# Fitting a helical minibinder to an acidic, partly aromatic surface

The site on this DUF6547 family protein mixes exposed carboxylates with aromatic and other nonpolar side chains. A binder must cover the nonpolar patches without stranding the charges between them.

Target sequence: MEELNMDKATEMYKEIIDELANMSKDCADARGVKKGKLPGTDAEQMGMNDILKKLNDTERDILAELIIDVYHSGIYDTLEKLEWLRCCKNMELTVEGEKLPLDKYEGIPNDYIGRRSDWEWPEED

Starting binder, 86 residues: SIEKDLANLKLMAEKSLVFAEKAEERGDPDDLKVLEEKKGKAAKKIERMGFKSEVLRRLVAIVEEEKKEEKIDYIKEFKELLEVLS

Co-folded model of the target and the binder:
């Protein structure tokens, strides 16, 4: 039971990092920018759509890449804050009663950027 | 692979440099604790890769400089690390 719980906590942590890394590579706003239409109907969204209509396909692709970069940066900065809390305030993260091993690898934000960019989890043995 | 680990170390160093620059602006002493941890993670990763090369010797020298200085200049150290990794 104890070894199974440790394995489950590690697998939960790795799955969370992997899911965040995968999630960071695309977002609804970037897809909307590529298509030239964001889904909102408020004044700000409609104004953005007016601008997008004036851009060519190449310009919209570049803007979508910037949106993805900003999205990724928001995720990274959030994880960096959690790392700060772990380091400076002894923050712990528990999921379904399992304390996640936040310091087992390169650290929360570093594990995320590694997984986003082809770094592989170290072998267990 | 070693190539992927080196690329990851470079990304870690780049993010650490950005953090160090922000920490200098904030002036929060707790940020120094985070910077020391980031440096330690980089050093541990270098050791795990098992380099006995010129790169490792230069990286070890960067890490060991902390004991020779009264105040650690983290921006300088991460810039030097990135220079070696480039």
């Amino acid at each position: 039971m104890e070894e199974l719980n440790m394995d489950k906590a590690t697998e939960m942590y790795k799955e969370i990092i992997d899911e965040l890394a995968n999630m960071s590579k695309d977002c609804a706003d970037a897809r909307g920018v590529k298509k030239g239409k964001l889904p909102g109907t408020d004044a700000e969204q409609m104004g953005m759509n007016d601008i997008l209509k004036k851009l060519n396909d190449t310009e919209r692709d570049i803007l979508a890449e910037l949106i993805i970069d900003v999205y990724h940066s928001g995720i990274y900065d959030t994880l960096e804050k959690l790392e700060w809390l772990r380091c400076c305030k002894n923050m712990e993260l528990t999921v379904e009663g399992e304390k996640l091993p936040l310091d087992k690898y390169e650290g929360i934000p570093n594990d995320y950027i590694g997984r986003r960019s082809d770094w592989e989890w170290p072998e267990e043995d | 692979s070693i190539e992927k680990d080196l690329a990851n170390l470079k990304l870690m160093a780049e993010k650490s440099l950005v953090f160090a620059e922000k920490a200098e602006e904030r002036g929060d002493p707790d940020d120094l604790k985070v910077l020391e941890e980031k440096k330690g993670k980089a050093a541990k990763k270098i050791e795990r890769m098992g380099f006995k090369s010129e790169v490792l010797r230069r990286l070890v020298a960067i890490v060991e400089e902390e004991k020779k200085e009264e105040k650690i200049d983290y921006i300088k150290e991460f810039k030097e690390l990135l220079e070696v990794l480039s």

All structures and binding effects here are a model's predictions, not measurements. Each candidate is built on and compared with the template, the best design so far.

## Helix 1 beside Y76 and W119

Bearing K15->F, the binder is predicted to bind far less strongly. Its K15 lies against target Y76 and I113. Phenylalanine removes the charge and stiffens the side chain, but the model finds no reliable placement for this candidate, so the cause is unclear. K15 stays.

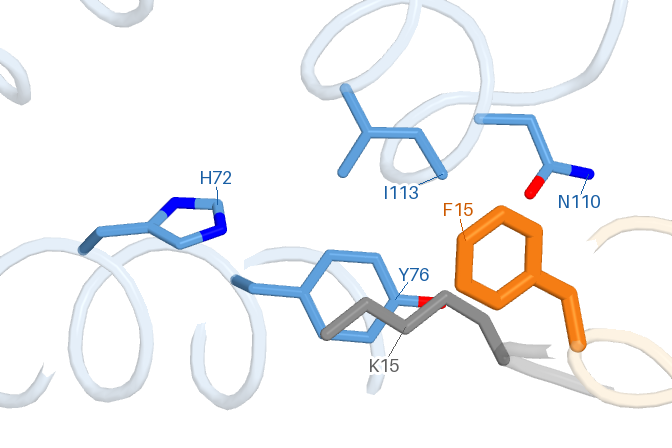
K15->F overlaid on the template's pose near target H72, Y76 and I113, with the old side chain gray, the new orange and target residues blue. Only one of the repeated predictions is pictured each time, with dashes for its possible hydrogen bonds; the description keeps to bonds found in a majority of the models.

With D5->Q in place, the binder plausibly binds about the same in the model. Binder D5 hydrogen-bonds to target W119, whereas the longer, neutral glutamine only grazes it. That bond alone seems to contribute little. The template is kept.

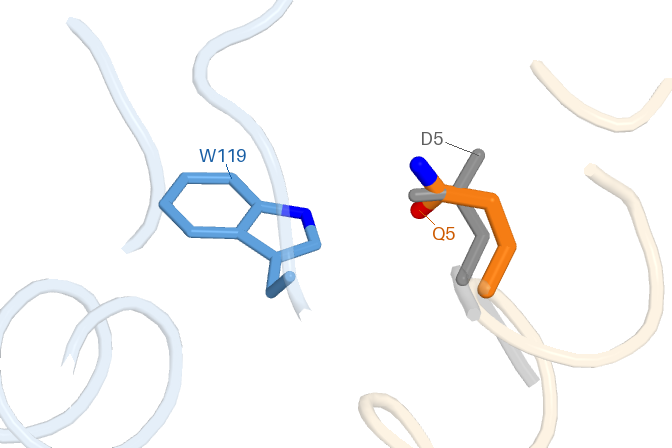
D5->Q beside target W119.

## Helix 2 along the acidic face

For D31->F with R48->F, predicted target engagement is greatly reduced. In the template, D31 hydrogen-bonds to target W84 and R48 forms a salt bridge with target E106. Phenylalanine can do neither, and no dependable complex emerges. Either change could be responsible, and both are dropped.

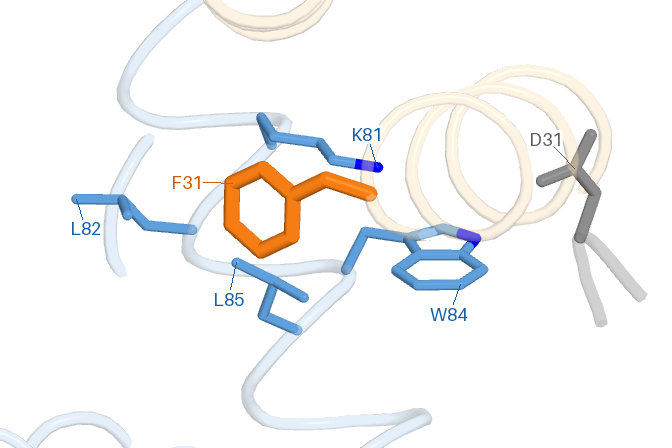
D31->F overlaid on the template's pose near target K81, W84 and L85.

The computed effect of K41->R, judged against the template, is neutral. Binder K41 pairs with target D103 and hydrogen-bonds to the backbone of D103 and Y105. Arginine instead pairs with E83 and bonds to the backbone of Y105 and E106, while approaching the positive R86. Either cation apparently finds partners here. K41 stays.

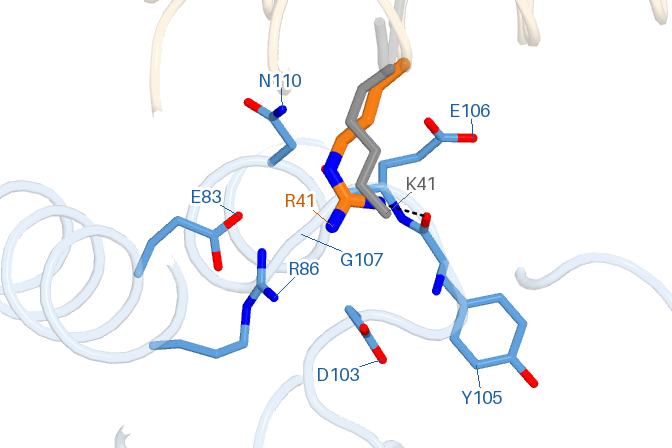
K41->R among target E83, R86, D103, Y105 and E106.

Once K38->Y is made, the binder is expected to grip far more loosely. K38 forms a salt bridge with target E80, and the tyrosine candidate has no trustworthy pose. This single change suggests that the position needs the charge, the flexibility or both. It is discarded.

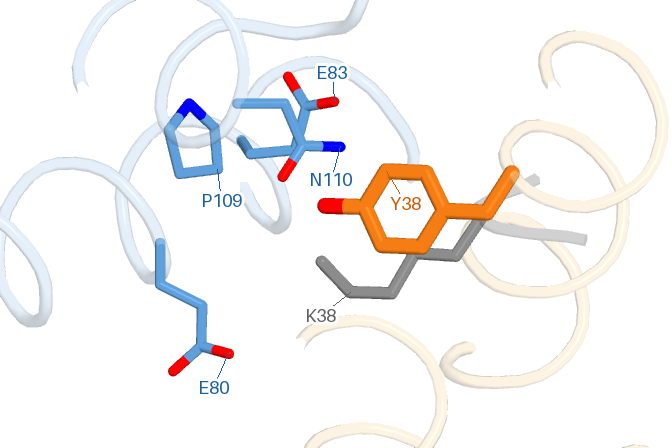
K38->Y near target E80, E83, P109 and N110.

There is reason to expect that K33->R with K41->L makes binding much weaker. Binder K33 rests against target C88, and arginine keeps its charge, but leucine cannot supply K41's salt bridge or hydrogen bonds. That makes K41->L the likelier cause, though the changes are not separated and the model cannot place the binder reliably. Neither is kept.

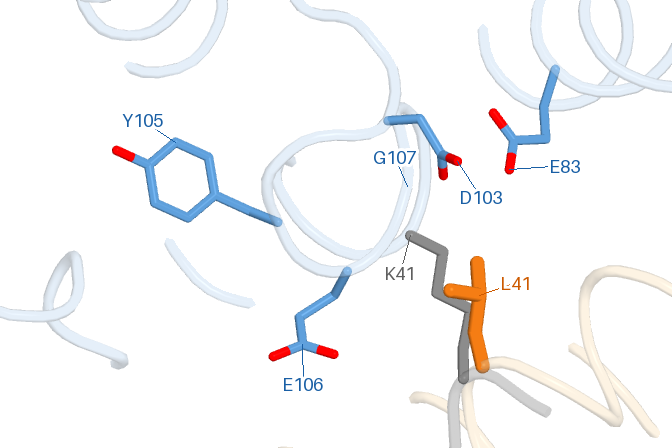
K41->L overlaid on the template's pose near target D103, Y105 and E106.

Bearing V34->I, the binder is predicted to bind less strongly. Valine sits against target W84 and C87. Isoleucine keeps both and reaches E83, while binder K41 loses its hydrogen bond to the D103 backbone. One extra carbon may be enough to disturb a snug fit. V34 stays.

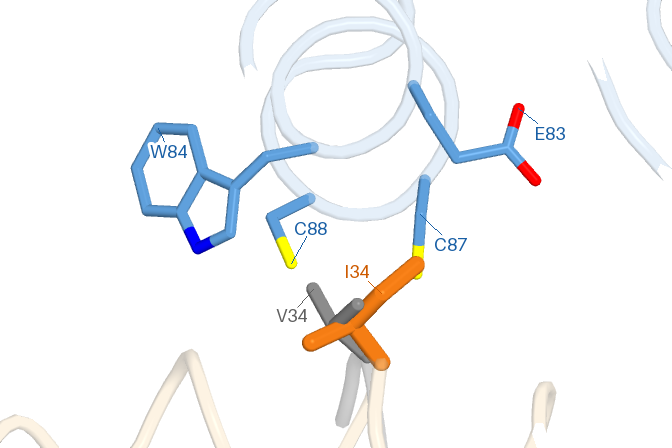
V34->I against target E83, W84 and C87.

With D31->S and R48->E in place, the binder plausibly binds far worse, and no credible complex is computed. Serine may be too short to replace D31's bond to target W84, and glutamate puts a negative charge where R48 paired with target E106. These positions have again changed together, so their roles remain entangled. The template stands.

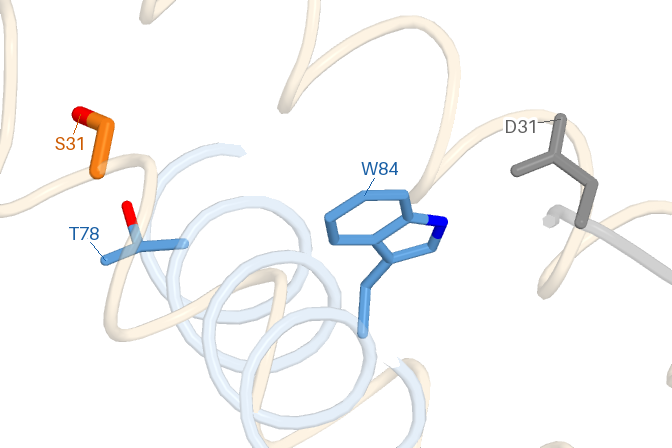
D31->S overlaid on the template's pose near target T78 and W84.

For K33->L with E37->R, predicted engagement is comparable to the template's. Leucine keeps the contact with target C88. Binder E37 pairs with target R86 but sits near the acidic E83 and D103; arginine pairs with D103 but sits near R86. Either charge seems to buy an attraction at the cost of a repulsion. Neither change is adopted.

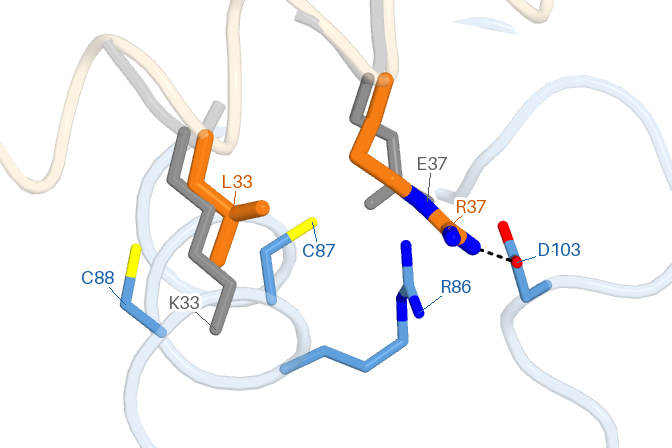
E37->R and K33->L near target R86, C87, C88 and D103.

## The I113 and R86 patches

The modelled effect of K15->R with K33->L is neutral. Arginine lies against target Y76 and I113 as lysine does, and leucine again touches C88. Position 33 appears to offer nonpolar contact without needing a charge. The template is unchanged.

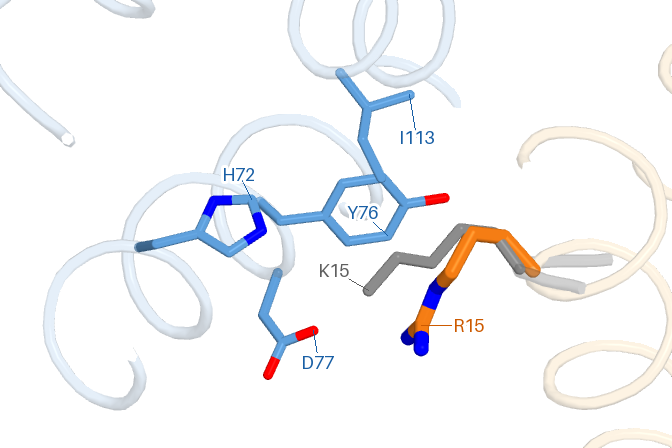
K15->R near target H72, Y76, D77 and I113.

Once M12->H and K15->A are made, the binder is expected to grip more loosely. Binder M12 lies against target E106 and N110, and histidine is more rigid and polar; alanine lacks K15's reach toward Y76 and I113. Helix 1 may lose support at either position, but without a reliable pose this is conjecture. Both are dropped.

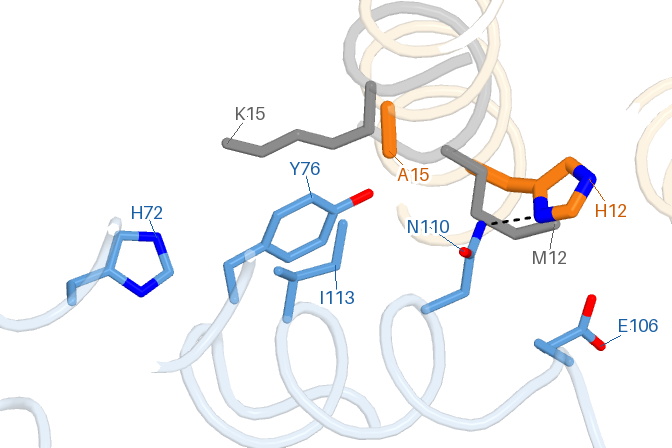
M12->H and K15->A near target Y76, E106, N110 and I113.

There is reason to expect that K15->Y with E37->Y makes binding stronger. Binder Y15 keeps the contacts with target Y76 and I113 and adds a hydrogen bond to H72, which phenylalanine could not make. Y37 lies across target E83, R86, C87 and D103, hydrogen-bonding to R86 and D103. Its neutral hydroxyl can both donate and accept, which probably suits these opposite charges. Binder K38 also gains a salt bridge with E83. The credit is shared, and this candidate becomes the template.

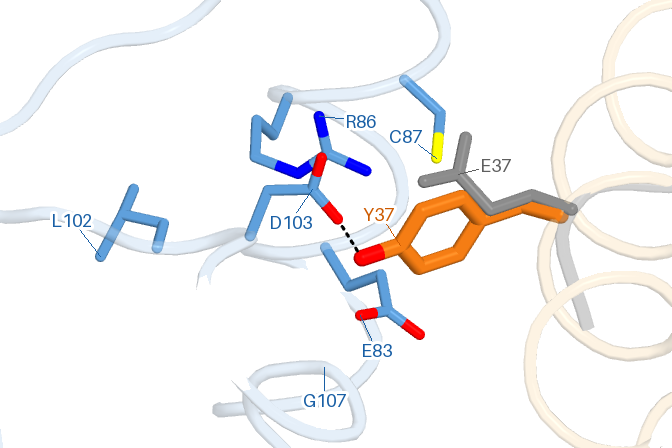
E37->Y among target E83, R86, C87 and D103.

Bearing N8->H, the binder is predicted to bind more strongly. Asparagine touches only target W119. Histidine also reaches E106 and G114 and hydrogen-bonds to the N110 backbone, while binder L11 comes against I113. A compact polar ring seems to fill this space better. H8 joins the template.

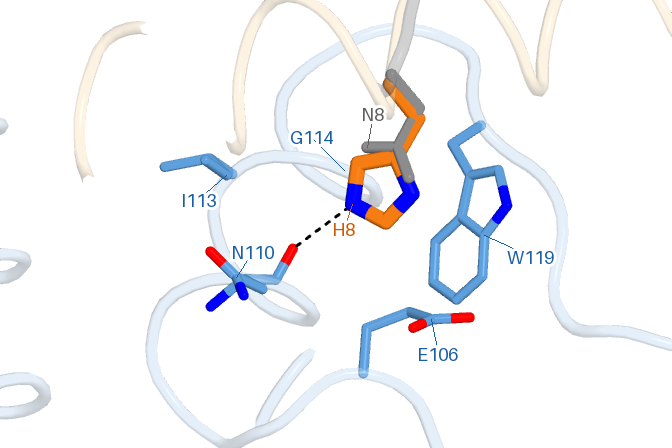
N8->H among target E106, N110, G114 and W119.

With H8->Y and Y37->R in place, the binder plausibly binds worse in the model. Y8 keeps histidine's contacts, but binder K4, D5 and L11 lose their links to target E120, W119 and I113, respectively. The larger ring may displace helix 1. R37 trades tyrosine's hydrogen bonds for a salt bridge with D103 and an unfavorable approach to R86. Either could matter, and neither is kept.

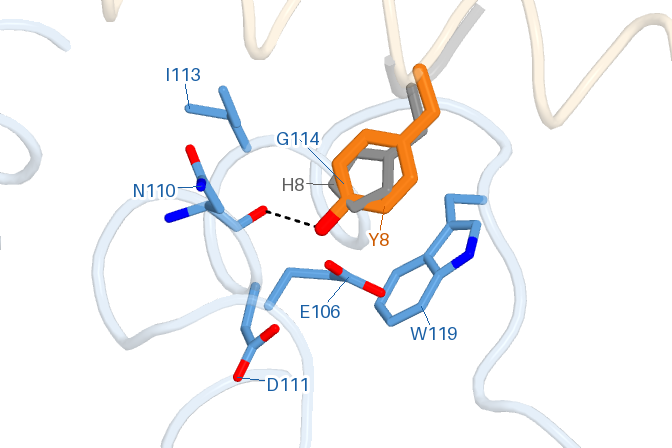
H8->Y near target E106, N110, I113, G114 and W119.

## The rim and beyond

For K4->N with K22->R, predicted engagement matches the template's. N4 gives up the salt bridge to target E120 but hydrogen-bonds to the D118 backbone. R22 forms a salt bridge with target D77, which lysine only skims. These exchanges may cancel, or each may be worth little. The template stays.

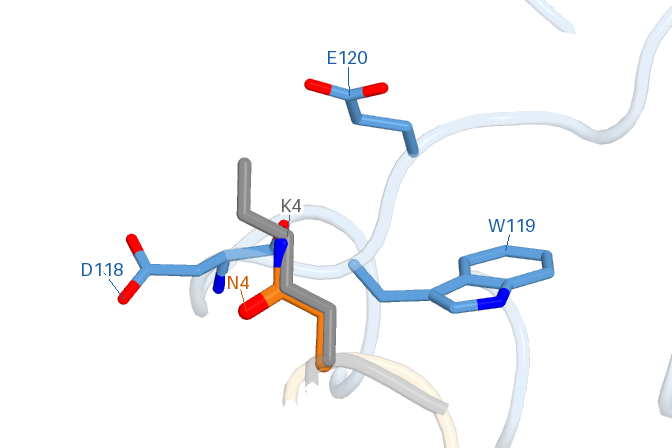
K4->N beside target D118, W119 and E120.

The computed effect of Y15->M with D28->I is neutral. Methionine keeps target Y76 but loses H72 and I113, and binder loop position 28 gives up a marginal contact with W84. Elsewhere, binder D30 pairs with target K89 and binder K45 meets E106. The H72 bond thus looks dispensable, although these gains may compensate. Neither change is adopted.

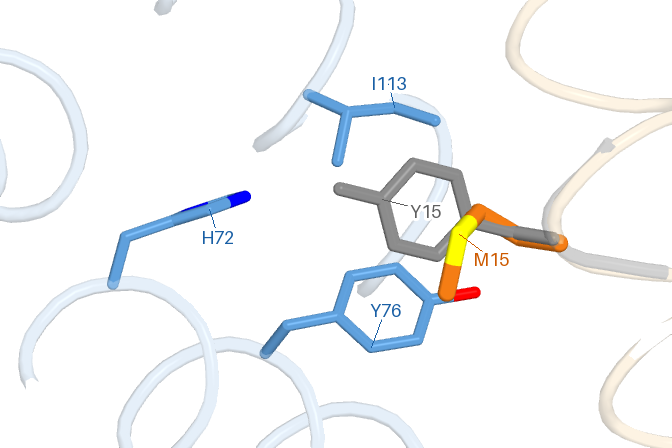
Y15->M near target H72, Y76 and I113.

Once A42->I and F51->S are made, the binder is expected to grip more tightly. Neither helix 2 position touches the target steadily, before or after, so the contacts do not explain the gain. An effect on the binder's own packing is possible. Both enter the template.

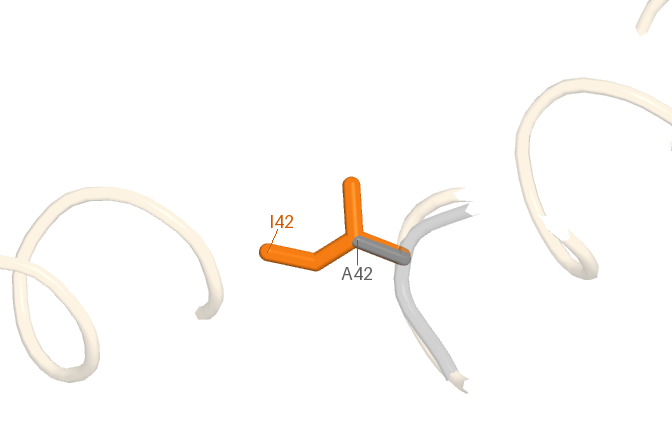
A42->I, with no target residue close enough to be drawn.

There is reason to expect that D5->M with K45->W makes binding weaker. M5 replaces the hydrogen bond to target W119 with nonpolar contact, and W45 presses against E106 and W119, which lysine only brushes. Meanwhile, binder H8 loses E106, G114 and its bond to the N110 backbone. The added bulk may crowd out a more useful residue. Both changes are discarded.

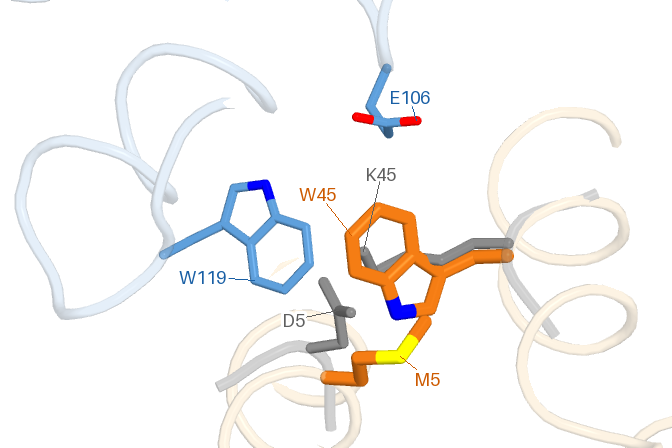
K45->W and D5->M near target E106 and W119.

## The whole interface

The best design carries N8->H, K15->Y, E37->Y, A42->I and F51->S. It is predicted to bind far better than the starting binder, with a confidently modelled interface.

Final binder: SIEKDLAHLKLMAEYSLVFAEKAEERGDPDDLKVLEYKKGKIAKKIERMGSKSEVLRRLVAIVEEEKKEEKIDYIKEFKELLEVLS

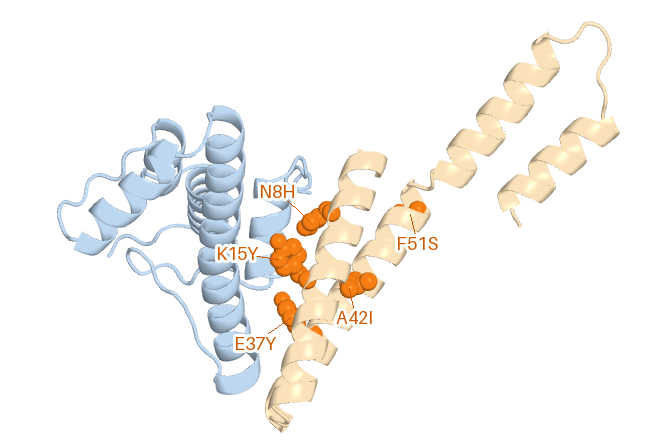
The final complex, target pale blue and binder pale orange, with side chains that differ from the start as orange spheres.

On binder helix 2, the predictions favor positive side chains facing the target's acids: K38 for E80 and E83, lysine or arginine at 41 near D103, and R48 for E106. They favor valine at 34 against W84 and C87, and tyrosine at 37 between R86 and D103. D31, bonded to W84, is worth keeping, although it and R48 are only tested together.

On helix 1, they favor histidine at 8 between target N110 and W119, retaining M12, and a long side chain at 15 against Y76, where tyrosine, lysine, arginine and methionine all appear workable. Binder positions 4, 5, 22 and 33 look more tolerant, and I42 with S51 helps for unexplained reasons.

The predictions disfavor phenylalanine at 15, removing the positive charges along helix 2, enlarging V34, and crowding H8 with bulky neighbors.